Researcher: The target is a class 1 chitin synthase from Mucorineae, possibly just one domain of it: MPPNIILAAPNSTTSSSLVTPASKKDEDQVFTWNEVYHYVSTNQIKSIHRNKQVQTVYNQWMKDTLSKYGSIENYLLSTKLHFKPIEDKNRPPVIILPNDFPYSVEEGIKHILLWSQIPLSQSYIEEILEANYGSKTYEWVYFVNPPEIQSVRKLPHVHVFMRQHIN

The starting minibinder is: QYVKSDKEIVQERIEEHKAFLREAIESEPEAAEAAARLLALMEKYNGFPGEEASEEDREEVMRLLEELFDKSKMAEYLQRD

Nothing here has been made or tested, so all structures and binding effects are predictions.

What happens with E16->D and F69->Q in the binder?

Modeller: That variant ranks far worse than the parent, the starting design, and cannot be placed reliably on the target. In the parent, E16 in helix 1 rests against the target's V152, and F69 in helix 3 against its N59, M62 and K63. Aspartate shortens one side chain and glutamine makes the other polar, so either could cost nonpolar contact.

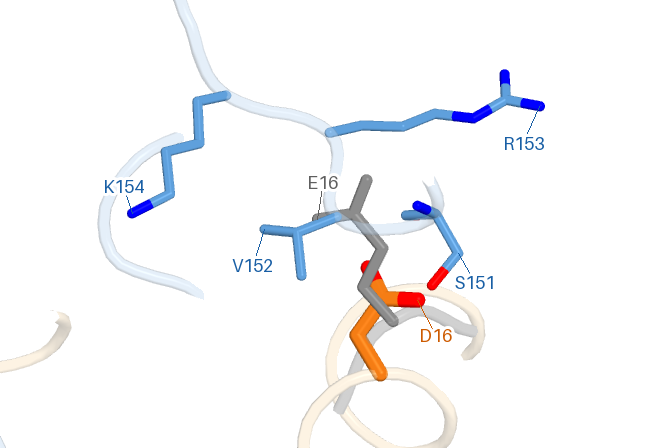
E16->D beside target S151, V152, R153 and K154, with the old side chain gray, the new one orange and target residues blue. Throughout, dashed lines are the polar contacts of just the one model drawn; the text counts only contacts that most of the models share.

Researcher: How about D6->L with L65->R?

Modeller: It scores far below the parent, with no dependable binding mode. D6 in helix 1 lies against target L77, and L65 in helix 3 against target K63 and L66. Arginine would put a positive charge beside a lysine and a leucine, a plausible problem, though D6->L may contribute.

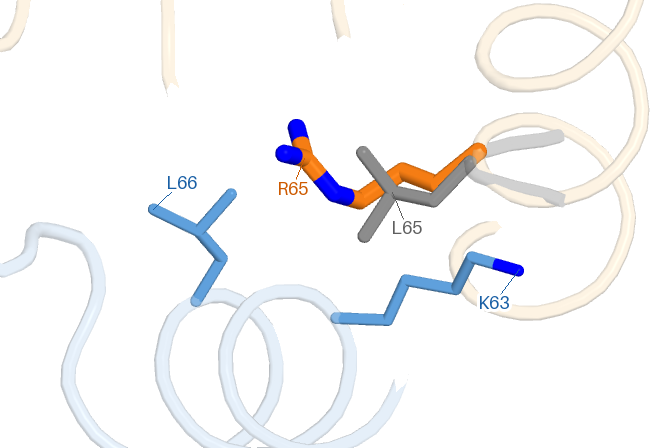
L65->R near target K63 and L66, with the variant laid onto the parent's pose.

Researcher: And V10->E with F48->M?

Modeller: The predicted effect is strongly negative, and the placement is uncertain. V10 in helix 1 meets target N74, while the loop residue F48 covers target L66 and G70. Adding charge at the first site or losing a flat ring at the second could disturb the fit.

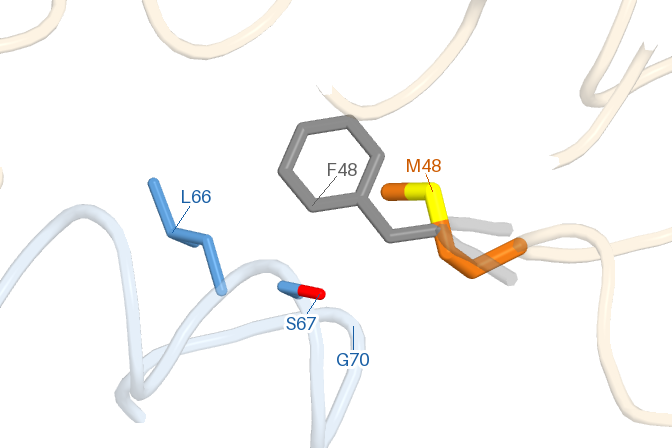
F48->M near target L66, S67 and G70.

Researcher: What about E12->D, F48->Y, M62->F and D81->E?

Modeller: Together they rank far worse, without a trustworthy pose. In the parent, E12 only grazes target K154, and the terminal D81 grazes target R50, Y58, H157 and H159. The firmer contacts belong to F48 and to the binder's M62, which leans on target K63 from helix 3. Extra bulk at either might fit poorly, but no mutation is isolated.

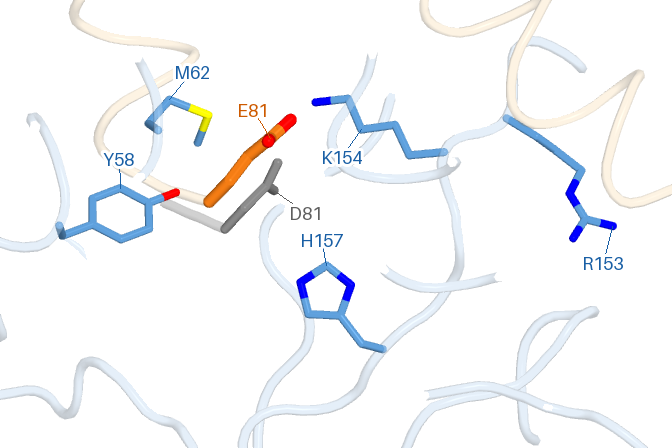
D81->E among target Y58, M62, R153, K154 and H157.

Researcher: Suppose we combine R13->Q, M62->R, E66->D and L78->F.

Modeller: That scores about level with the parent, which stays. Q13 in helix 1 loses the arginine's salt bridge to target E73, but still touches S71 and E73 and adds K154. R62 gives up target K63, while D66 forms a salt bridge with it. F78 in helix 4 keeps the leucine's contacts with target Y58 and M62 and adds L66 and S151. The binder's tail also gains hydrogen bonds to target Y103 and N145. Gains and losses may cancel.

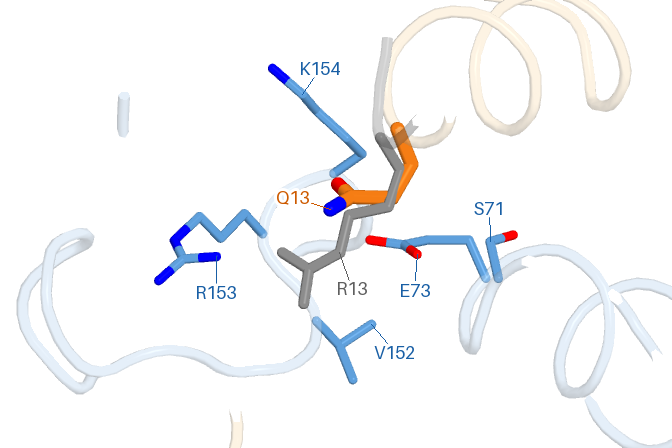
R13->Q near target S71, E73, V152, R153 and K154.

Researcher: What do Y2->Q and F69->W do?

Modeller: They rank worse, and the complex becomes uncertain. Y2, near the N-terminus, has no lasting target contact, so suspicion falls more on position 69. Tryptophan may be too large for the space beside target N59, M62 and K63, although Y2 could matter indirectly.

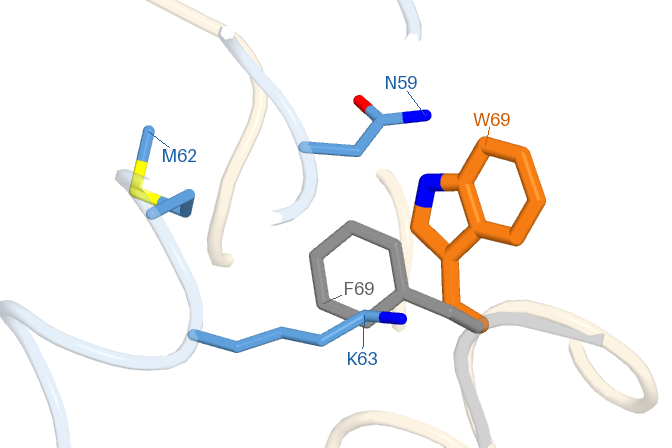
F69->W near target N59, M62 and K63, with the variant superimposed on the parent's pose.

Researcher: And Q1->D, D6->Y, S54->P and Q79->P?

Modeller: This set scores far below the parent and has no convincing placement. The backbones of loop residues Q1 and Q79 hydrogen-bond to target K89 and R50 respectively, D6 touches target L77, and S54 has no steady contact. Prolines could distort the loops, or tyrosine could crowd L77.

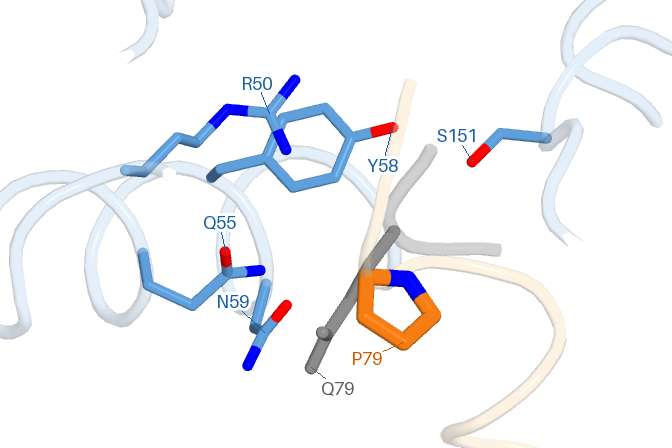
Q79->P near target R50, Q55, Y58, N59 and S151.

Researcher: How does a variant with S5->T, H17->D, P49->A and E51->L fare?

Modeller: It ranks far better and becomes the parent. The direct changes are modest. Position 5 stays clear of the target, D17 in helix 1 drops a faint contact with target L66, A49 brushes target S67 as proline did, and L51 now brushes target K68. Elsewhere, F48 gains a backbone-to-backbone hydrogen bond with target G70, and Y77's backbone bonds to target R153, though R13 leaves target S71 and nears the like-charged R153. Replacing proline may let the loop settle, but the contacts do not fully explain so large a gain.

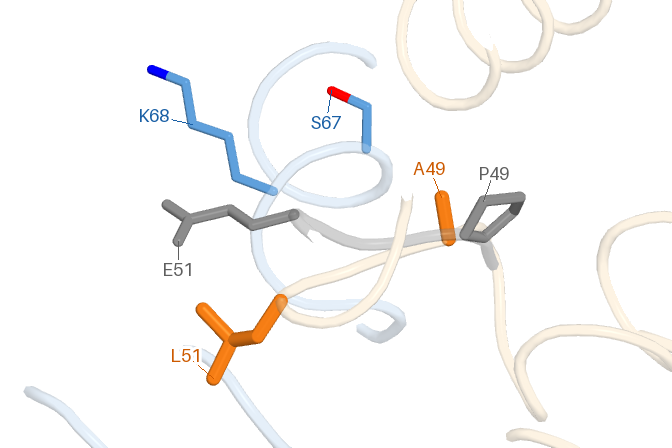
E51->L and P49->A beside target S67 and K68.

Researcher: What about I9->A, L65->M, Q79->L and R80->K?

Modeller: The predicted effect is strongly negative, with no reliable pose. Alanine removes most of I9, which nestles among target E73, L77, K154 and L155. In this parent, R80 hydrogen-bonds to target Y103 and the backbones of I45 and I48, a network lysine would struggle to copy. Methionine also reshapes the contact with target K63 and L66, whereas Q79 has only light contacts to lose.

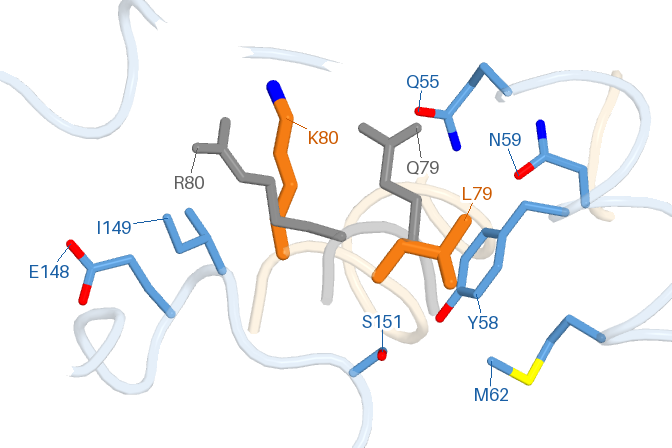
R80->K and Q79->L near target Y58, N59, I149 and S151, with the variant laid onto the parent's pose.

Researcher: And G50->F with L78->F?

Modeller: This pair scores above the parent and is carried forward. G50 offered a backbone hydrogen bond to target S67. F50 instead lays a ring over S67 and G70, while neighbouring F48 loses its hold on target L66 and G70. F78 meets target M62 and L66, as leucine did, and the binder's M62 and L65 gain contact with target S67. Small target residues leave room for a flat ring, which may explain the gain, but F78 could share the credit.

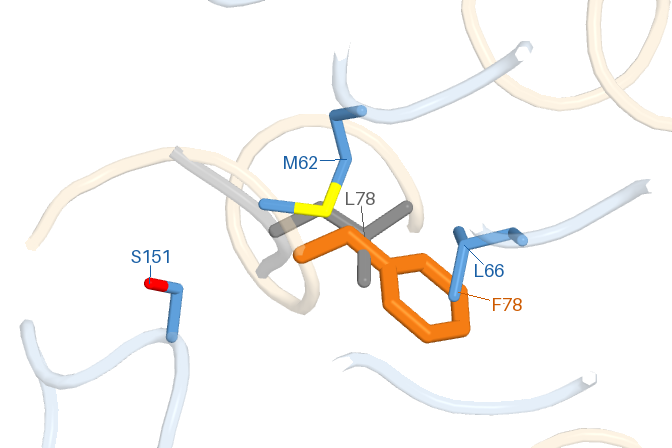
L78->F beside target M62, L66 and S151.

Researcher: What happens with R13->Q and F48->Y?

Modeller: They rank far worse, leaving the binding mode unresolved. Here R13 forms a salt bridge with target E73 and hydrogen-bonds to the backbone of S151, while F48 only skims target N74. Losing the arginine could matter, yet Q13 appeared earlier in a variant that held level. Its cost may depend on context, or the tyrosine may be responsible.

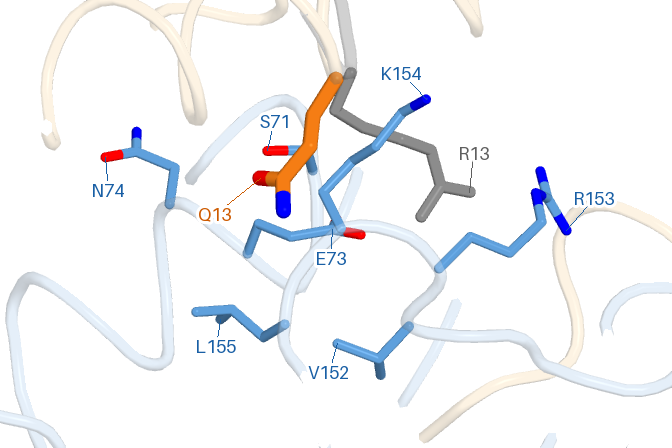
R13->Q near target E73, V152, R153 and K154, with the variant overlaid on the parent's pose.

Researcher: And Q1->D, V3->I, R13->N and Q79->F?

Modeller: The variant scores far below the parent and cannot be positioned with confidence. Asparagine cannot keep R13's salt bridge, nor phenylalanine a side-chain hydrogen bond like Q79's to target N59. The N-terminal mutations also alter residues touching target K89, I86 and Q117, so the cause stays open.

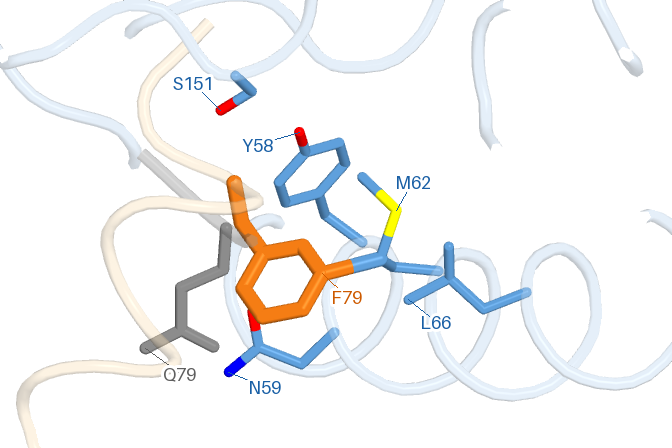
Q79->F near target Y58, N59, M62, L66 and S151.

Researcher: How about E12->Q, F69->Y, Q79->E and R80->K?

Modeller: These rank far worse, with an uncertain complex. F69 now sits against target M62, K63 and L66, a largely nonpolar setting that may not suit a hydroxyl. The other mutations alter E12's faint contact with target K154, Q79's bond to N59 and R80's contact with I149, and any could contribute.

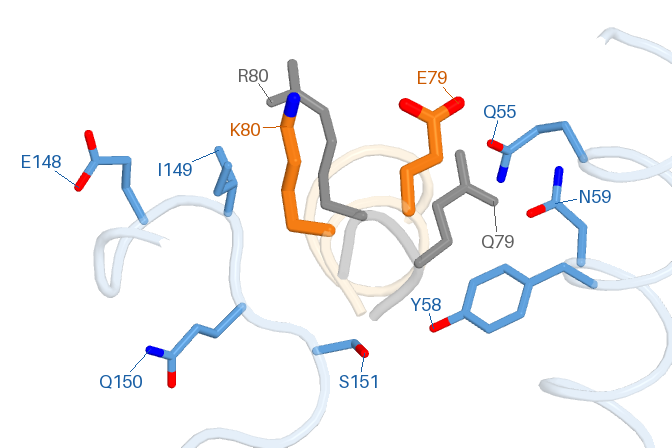
R80->K and Q79->E near target N59, E148, I149 and S151, with the variant laid onto the parent's pose.

Researcher: What about D6->I, F50->S, L65->Y and F69->D?

Modeller: The predicted effect is strongly negative. I6 still touches target L77, and Y65 trades target S67 for K63 while keeping L66. S50 loses the ring's contacts with target S67 and G70. D69 gains a salt bridge to target K63 but abandons M62 and L66. L51 also lets go of target K68, and I9 of K154. The new charge pair apparently cannot make up for the lost packing.

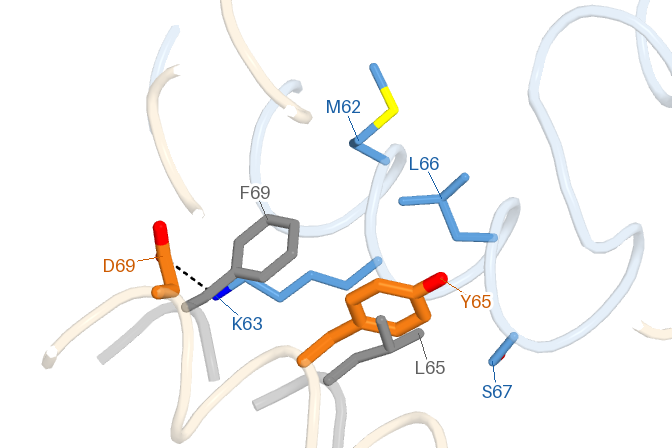
L65->Y and F69->D near target M62, K63, L66 and S67.

Researcher: And L38->Y with Q79->G?

Modeller: That ranks better and becomes the parent. Y38 in helix 2 just reaches target L66, where leucine had no steady contact. G79 gives up the hydrogen bond to target N59 and lies lightly along I149, Q150 and S151. R80 gains hydrogen bonds to the backbones of target K46, I48 and I149, while Y77 loses one to target R153. Glycine's flexibility may help the tail settle, though Y38 may also help.

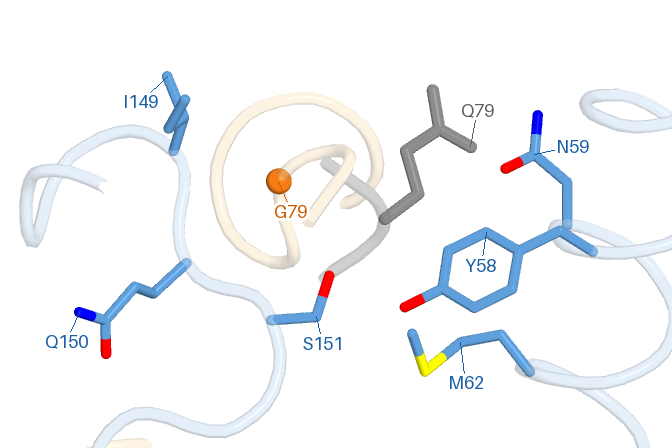
Q79->G near target Y58, N59, I149, Q150 and S151.

Researcher: Which design comes out best overall?

Modeller: That last variant, which ranks far better than the start and has a confidently predicted interface. It carries S5->T, H17->D, L38->Y, P49->A, G50->F, E51->L, L78->F and Q79->G.

Its sequence is: QYVKTDKEIVQERIEEDKAFLREAIESEPEAAEAAARYLALMEKYNGFAFLEASEEDREEVMRLLEELFDKSKMAEYFGRD

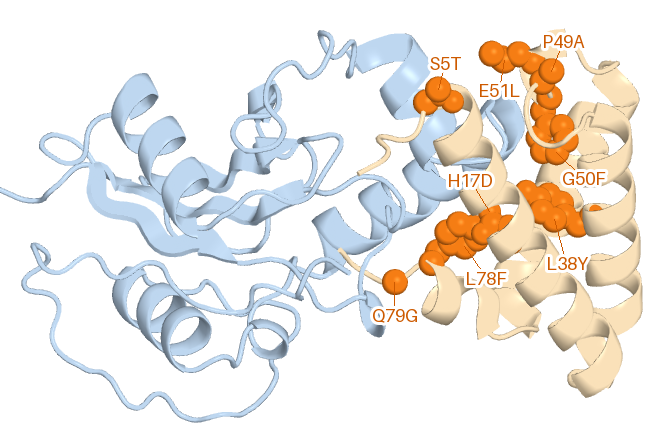
The whole final complex, with the target pale blue, the binder pale orange and side chains that differ from the start as orange spheres.

Researcher: So what does this target want from a binder?

Modeller: The predictions favor nonpolar cover for the target's stretch from K63 to G70, supplied by the binder's F50, L51, M62, L65, F69 and F78, with E66 pairing with target K63. In helix 1 they favor a branched hydrophobe at 9, against target L77 and L155, and charged partners alongside: R13 for target E73, and E16 for target R153 and K154. In the tail they favor glycine at 79, followed by R80 bonding to the target's backbone and D81 to target N145, H157 and H159.

They disfavor variants that replace L65, F69, D6 or F48, put lysine at 80, or put proline or a large hydrophobe at 79. Every mutation came with others, so these preferences are inferred from combinations, and none is established for a single position.